Side-chain swaps in a minibinder against a DUF4450 domain-containing protein

The target is a DUF4450 domain-containing protein from Cytophagales.

Target sequence: MKTPFLILLNLFLIGAAFGQKQATTKLYFFSDPSAQLFTVSNPNEPILINQCTLVETNLDSLGLKIFKNRIVYIHLEPGQTYYFRRIISSHESMLATATLSACSEEDFWLNGYFAGMRTYRHYFLGKDSGLKLLAEEK

Starting binder sequence: MERLRRLYEENKDAVQQMMEDKVRQFLKDHPDFDPDKYILGVALDIKIEGDGIAVKVYLYVLPR

Backbone model:
Amino acid sequence: MKTPFLILLNLFLIGAAFGQKQATTKLYFFSDPSAQLFTVSNPNEPILINQCTLVETNLDSLGLKIFKNRIVYIHLEPGQTYYFRRIISSHESMLATATLSACSEEDFWLNGYFAGMRTYRHYFLGKDSGLKLLAEEK
Amino acid sequence: MERLRRLYEENKDAVQQMMEDKVRQFLKDHPDFDPDKYILGVALDIKIEGDGIAVKVYLYVLPR
């Protein structure tokens, strides 16, 4: 196996930081323009989604708050990768007309290409640790 | 990824024209639109269909 020592060391540190329980779930979000995504687990700190936002999580479901009194739950399989696009069907006057829609990986990246793929954010959303911004490019 | 890059390159000019046409029609329909007070934005919804793409163009208005 031709694995550089630095790669192995980095993988070990990542495992230790997360308590090494199991594979995480990855959720990719696209929004252009950027938007705020409020979650049940972090109701006071939104996820800022842009042209490409990755959320890694060890949660088995993600509760999204849409308006003050509506919550939608997304079931998450461990180790899976999910792609969502925020689609505007009219003027952005109500969140109900601008919803997240699941999409294929190809549809996700194709829309990224046409949007320019200029922005990137990477979060970890931990069951016990909450939301943490790991990386950001503008 | 080569397929997606090809689809983008083949269609980018047509999509740009679609966006420009949508904006032009909006401005004709709203001659009192004030660009000093509002931002007119364009959102795309693109899906792969066969060897090409399907494109929907939406406009939105935000205060400055």
């Amino acid at each position: 196996m031709k694995t550089p020592f630095l790669i192995l060391l980095n993988l070990f540190l990542i495992g230790a930081a997360f308590g090494q329980k199991q594979a995480t779930t990855k959720l990719y979000f696209f929004s252009d323009p950027s938007a705020q995504l409020f979650t049940v687990s972090n109701p006071n700190e939104p996820i800022l989604i842009n042209q490409c936002t990755l959320v890694e999580t060890n949660l088995d479901s993600l509760g999204l708050k849409i308006f003050k009194n509506r919550i939608v739950y997304i079931h998450l399989e461990p180790g899976q990768t999910y792609y969502f696009r925020r689609i505007i069907s009219s003027h952005e006057s109500m969140l109900a007309t601008a919803t997240l829609s699941a999409c294929s990986e190809e549809d996700f990246w194709l829309n990224g290409y046409f949007a320019g793929m200029r922005t990137y954010r990477h979060y970890f959303l931990g069951k016990d640790s909450g939301l943490k911004l790991l990386a950001e490019e503008k | 990824m080569e397929r997606l890059r090809r689809l983008y390159e083949e269609n980018k000019d047509a999509v740009q024209q679609m966006m420009e046409d949508k904006v032009r029609q909006f401005l004709k329909d709203h001659p009192d639109f004030d660009p000093d007070k509002y931002i007119l934005g364009v959102a795309l919804d693109i899906k792969i269909e066969g060897d090409g793409i399907a494109v929907k163009v939406y406009l939105y208005v935000l205060p400055r």

All structures and outcomes here come from computed predictions, not from measurements.

1. I46Q+Y60D changes both binder strands. I46, on the first, packs against target L110 and F114 and hydrogen-bonds to target N111 through its backbone; Y60, on the second, rests on target P33. Compared with the current lead, here the starting design, the mutant is predicted to bind far more loosely. No reliable pose emerges. Both swaps put polar groups against nonpolar surfaces, so either could be responsible.

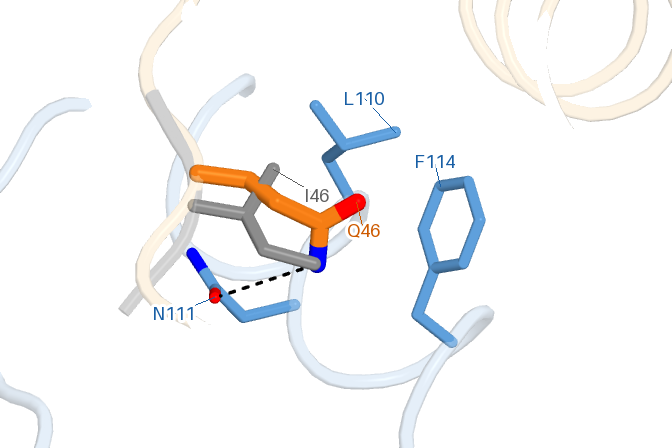
I46Q near target L110, N111 and F114, with the old side chain gray, the new one orange and target residues blue. Dashes in these pictures mark polar contacts in a single prediction; the text goes by what most predictions agree on, which may be fewer bonds.

2. M1V+K12V alters the binder's first residue, which lies against target W109, and a helix position that grazes target F114. This mutant is predicted to bind worse. V12 still grazes the ring, while V1 has no stable contact. Valine may lack methionine's reach, though the swaps are not tested separately.

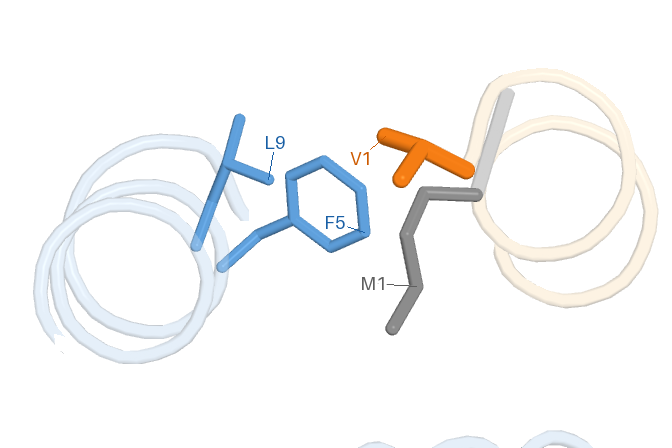
M1V, with the old binder overlaid on the new pose, beside target F5 and L9.

3. I46Q+I53V changes the isoleucine that covers target L110 and F114, along with a second-strand isoleucine that also meets F114. Predicted binding is much looser, again without a trustworthy pose. Sharing I46Q with mutant 1 casts suspicion on a polar amide in this greasy patch, but does not clear I53V.

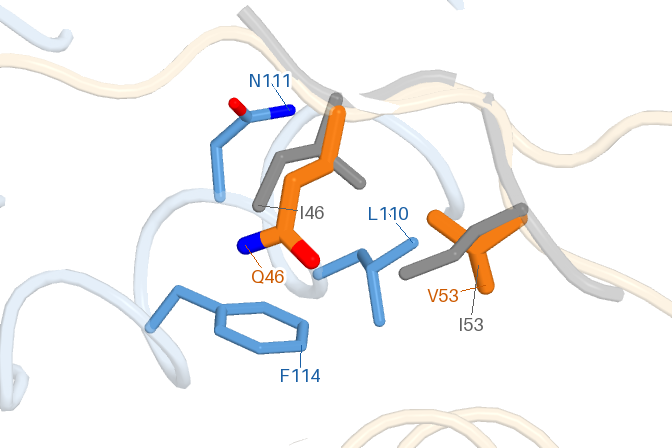
I46Q+I53V overlaid on the earlier design's pose, with target L110, N111 and F114.

4. V15I adds one carbon to a binder helix residue that packs against target F114. The computed effect is strongly unfavorable. The mutant cannot be placed with confidence, so no new contacts explain it; perhaps the space beside the ring is too tight for isoleucine.

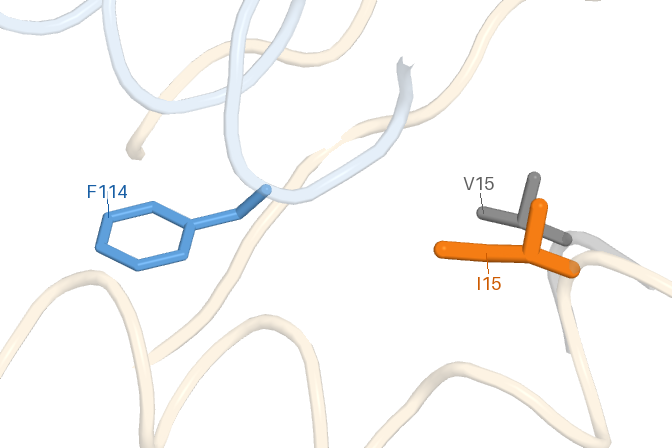
V15I beside target F114.

5. I46A trims the first-strand side chain that lies on target L110 and F114. The swap leaves predicted binding about as it is, and the lead stays. A46 keeps both contacts and the backbone hydrogen bond to target N111. Binder I53 now reaches target L110, while binder L4 and I48 lose it and binder Y58 leaves target I88. Bulk seems dispensable at position 46, which fits the idea that glutamine's polarity is a problem.

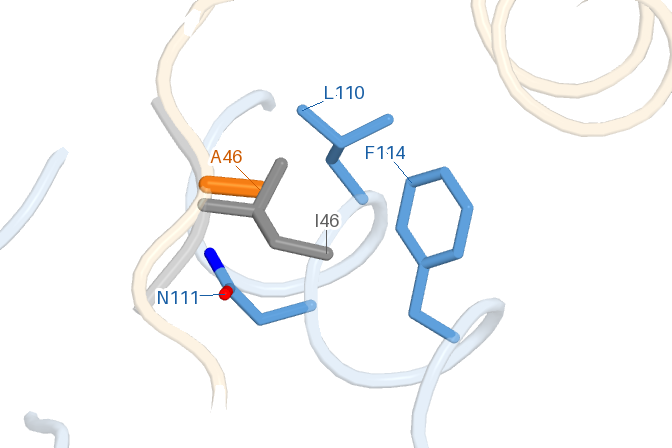
I46A with target L110, N111 and F114.

6. R5K+N11D changes binder helix residues that brush target Y113 and F114, respectively. Against the current lead, it gives looser predicted binding. K5 now packs on Y113, and D11 remains at the fringe of F114. A negative charge beside an aromatic ring could be costly, but the contacts do not settle the cause.

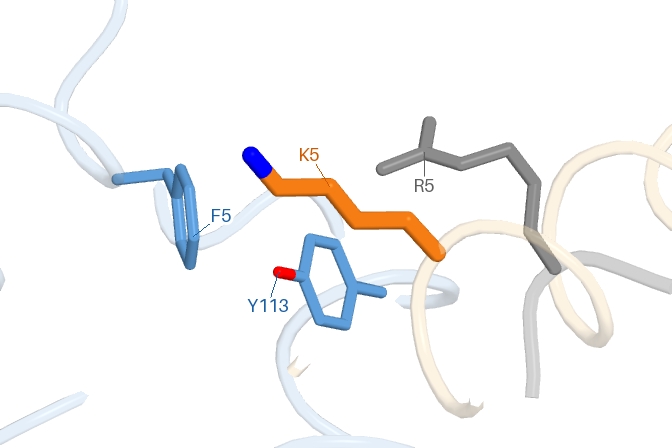
R5K with target F5 and Y113.

7. R3Q+L44F replaces the binder helix arginine that forms a salt bridge with target E106, and a first-strand leucine that lightly touches target R85, N111 and F114. The mutant is expected to bind worse. Q3 holds no steady contact, F44 packs against target F114 and A115, and binder I48 loses target L110. The added ring may disturb nearby packing, or the lost charge pair may matter.

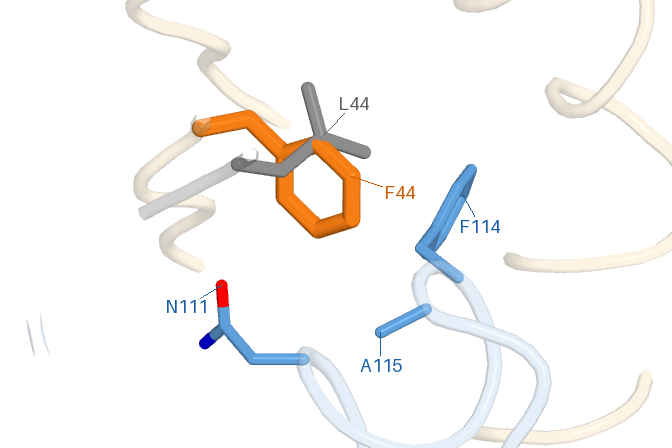
L44F with target N111, F114 and A115.

8. L4F puts a ring in place of the binder helix leucine that rests on target L110. The prediction is for a looser hold on the target. F4 contacts target E106 and W109 instead of L110, suggesting that it is too large to settle where leucine sits.

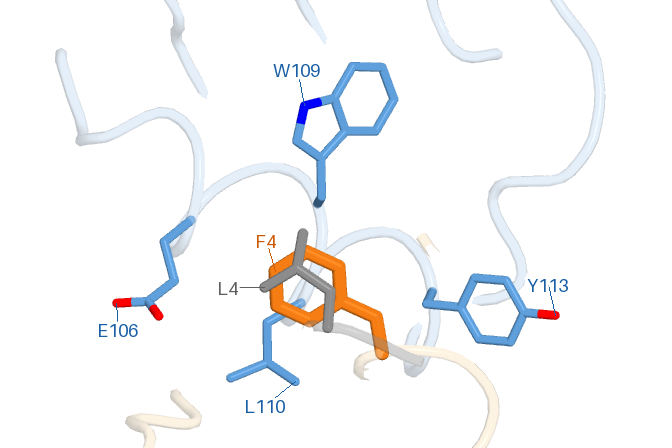
L4F with target E106, W109, L110 and Y113.

9. Y8W+I48M changes a binder helix tyrosine lying on target Y113 and F114, and a strand isoleucine lying on target E106 and L110. The modelled effect is unfavorable, and the pose shifts. W8 packs on target F114 and A115 and hydrogen-bonds to the F114 backbone, while M48 keeps only E106. Binder M1, L4 and R5 move onto F114, but binder R3, L4 and V15 lose their original partners. The new contacts apparently do not repay the rearrangement.

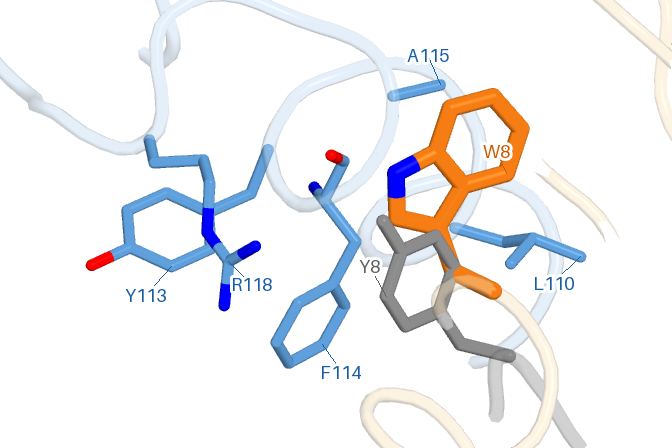
Y8W with target L110, Y113, F114, A115 and R118.

10. L4V shortens the binder helix residue that sits on target L110. It is predicted to strengthen binding and becomes the current lead. V4 keeps L110 and adds target E106, W109 and Y113. Read alongside L4F, this suggests that a compact side chain lets the two helices nestle together: a smaller residue can touch more.

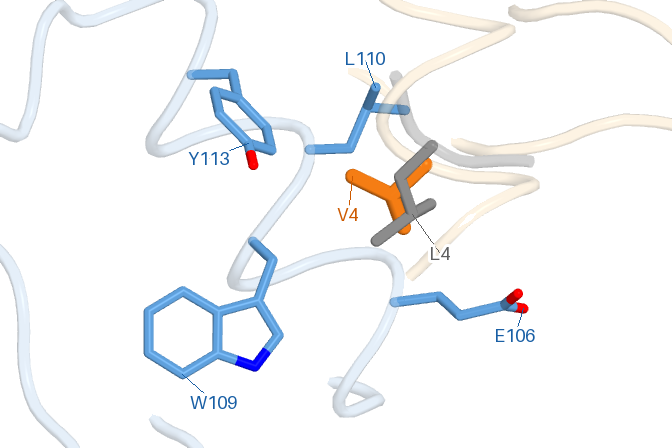
L4V with target E106, W109, L110 and Y113.

11. A43R+Y58I changes a residue on each binder strand, both modelled against target I88 in the starting design. Compared with the current lead, it produces looser predicted binding. R43 only skims target D32 and I88, and I58 has no lasting contact. Uncovering the nonpolar I88 is a plausible cost, to which both swaps may contribute.

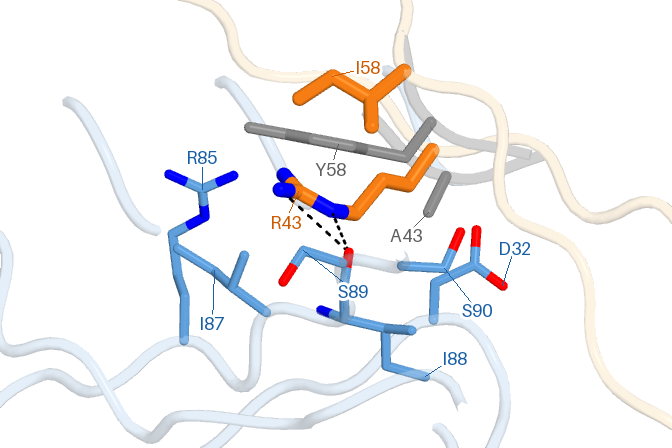
A43R+Y58I with target D32, R85 and I87 through S90.

12. L44Y+D45T alters neighbors on the binder's first strand. In the current lead, L44 packs on target F114 and makes a backbone hydrogen bond to target R85, while D45 forms a salt bridge with that arginine. The mutant is predicted to bind far worse. Y44 keeps the hydrogen bond but loses F114, and T45 merely brushes target R85 and N111. Losing the charge pair and the packing together probably explains the drop.

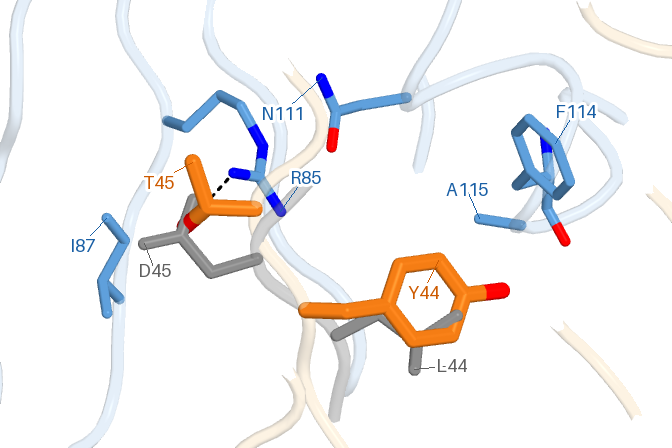
L44Y+D45T with target R85, I87, N111, F114 and A115.

13. R3Y replaces the binder arginine that lies against target E106 and pairs with its charge. Predicted binding roughly matches the current lead, which is kept. Y3 makes no steady contact. Elsewhere, binder R5 packs on target Y113, binder I48 gains a backbone hydrogen bond to target D107, and binder L44 loses target F114. The salt bridge appears dispensable, making L44F the likelier cause in mutant 7.

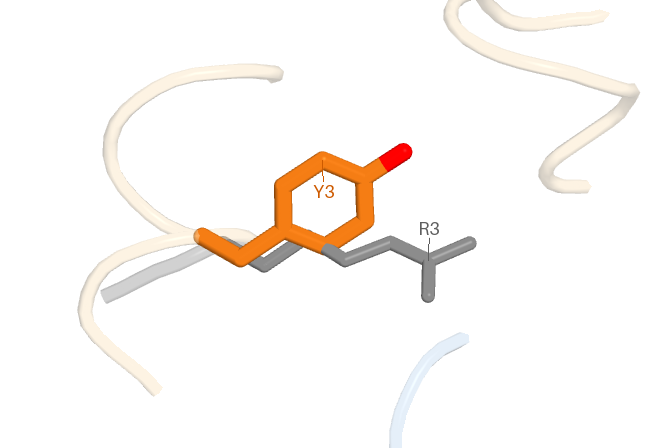
R3Y, with the old binder overlaid on the new pose and no target residue near enough to draw.

14. R5K+Y58W changes the binder helix arginine, now hydrogen-bonded to target Y113, and the second-strand tyrosine on target I88. The computed effect is favorable, and both swaps enter the current lead. K5 packs against Y113. W58 covers target I87 and I88 and hydrogen-bonds to the I88 backbone, while binder L59 gains a backbone hydrogen bond to target S90. Tryptophan's broad ring and NH donor seem suited to this strand, though neither swap can claim the gain alone.

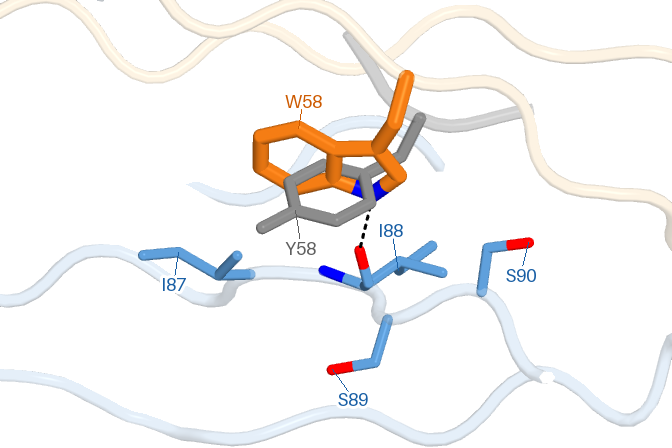
Y58W with target I87, I88, S89 and S90.

15. R3Q+D45K changes the binder residues that form salt bridges with target E106 and R85, respectively. It is predicted to weaken binding greatly. Q3 has no stable partner, K45 only grazes target R85, I87 and N111, and binder L44 loses target F114. Since R3Y is tolerated, the likelier cause is D45K, which sets a positive charge beside an arginine.

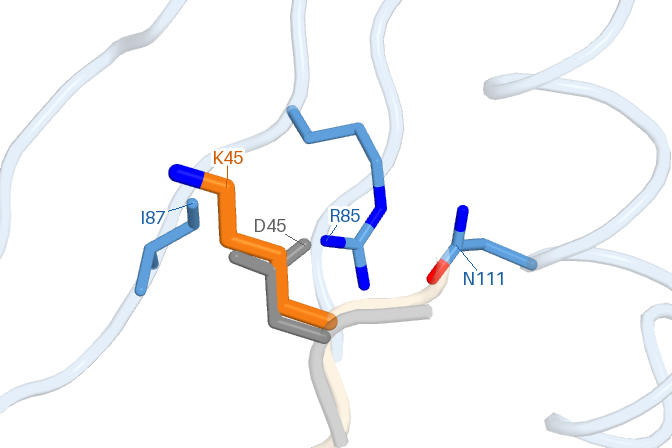
D45K with target R85, I87 and N111.

16. L7Q makes a binder helix residue polar where it just reaches target L110 and F114. Predicted binding is equivalent to that of the current lead, so the swap is not kept. Q7 stays equally peripheral, which may be why polarity is tolerated. Binder K47 gains a salt bridge with target D107, while binder L59 loses its hydrogen bond to target S90.

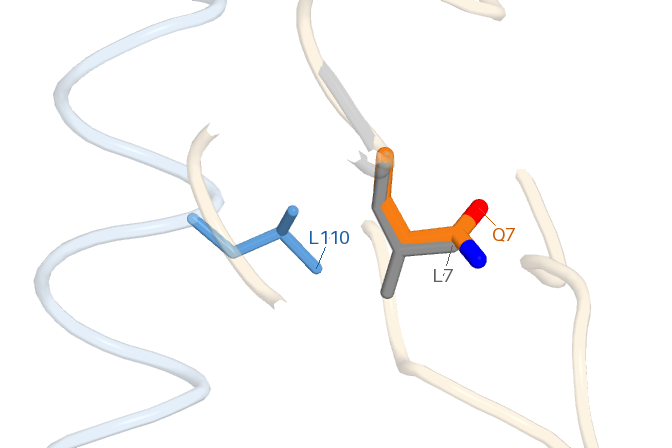
L7Q beside target L110.

17. L7Q+A43Q combines that swap, at the rim of target L110 and F114, with one at a first-strand alanine that now only skims target I88. The mutant is predicted to bind better, and both swaps join the current lead. Q43 packs against target I87 and hydrogen-bonds to the I88 backbone. Binder L62 reaches target A96, and the bridge from binder K47 to target D107 reappears. Because L7Q alone is neutral and already brings that bridge, A43Q probably supplies the gain, its amide reaching a backbone group that alanine cannot.

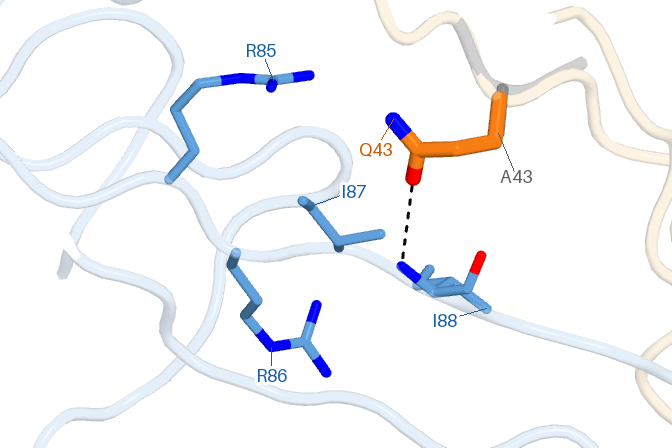
A43Q with target R85, R86, I87 and I88.

18. K47L+Y60Q replaces the first-strand lysine paired with target D107 and the second-strand tyrosine now resting on target I88. The prediction is for much looser binding, with no dependable pose. Losing either the charge pair or the ring could be responsible; mutant 1 also replaces Y60 and cannot be placed.

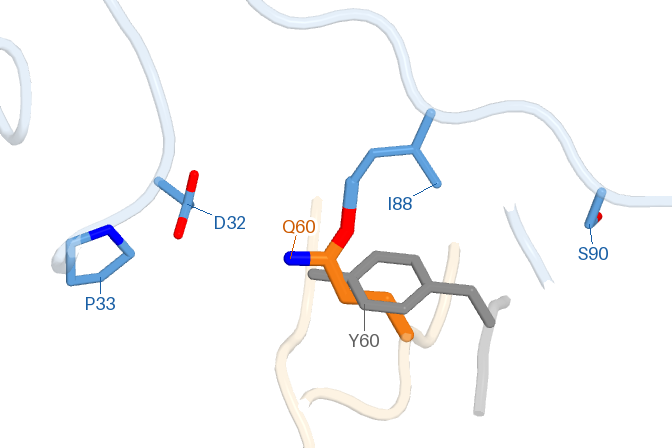
Y60Q with target D32, P33, I88 and S90.

The best design overall is mutant 17, carrying L4V+R5K+L7Q+A43Q+Y58W, and it is predicted to bind far better than the start, with a confidently modelled interface.

Final binder sequence: MERVKRQYEENKDAVQQMMEDKVRQFLKDHPDFDPDKYILGVQLDIKIEGDGIAVKVWLYVLPR

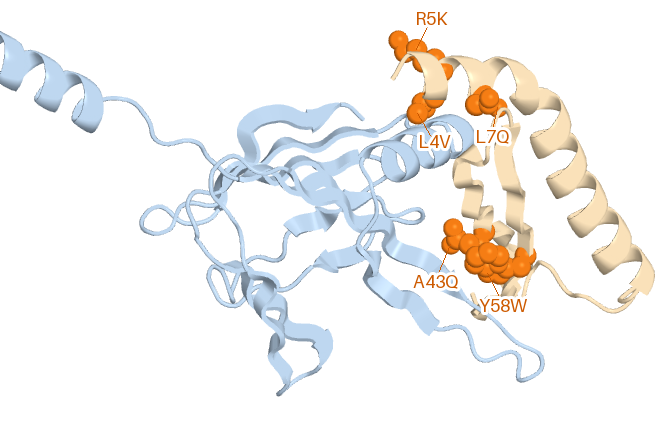
The final complex, with the target pale blue, the binder pale orange and side chains that differ from the start as orange spheres.

The predictions favor closely fitted, largely nonpolar packing on the target helix around W109, L110, Y113 and F114. That means valine at binder positions 4 and 15, where phenylalanine and isoleucine, respectively, fare worse, and isoleucine or alanine at 46, whose backbone bonds to target N111. Binder M1, Y8, L44, I48 and I53 complete this surface, though the evidence for keeping them comes only from paired swaps.

Along the target strand, the predictions favor side chains that both pack on I87 and hydrogen-bond to the I88 backbone, as binder Q43 and W58 do, with binder Y60 covering I88. An acid at binder position 45, facing target R85, appears to be the most valuable charge. Binder K47 complements target D107, although its own worth is unresolved, and binder positions 3 and 7 tolerate change.

The modelled warnings are extra bulk at binder positions 4 and 15 and, less certainly, aromatic rings at 44, glutamine at 46, loss of the acid at 45, and loss of the ring at 58 or 60.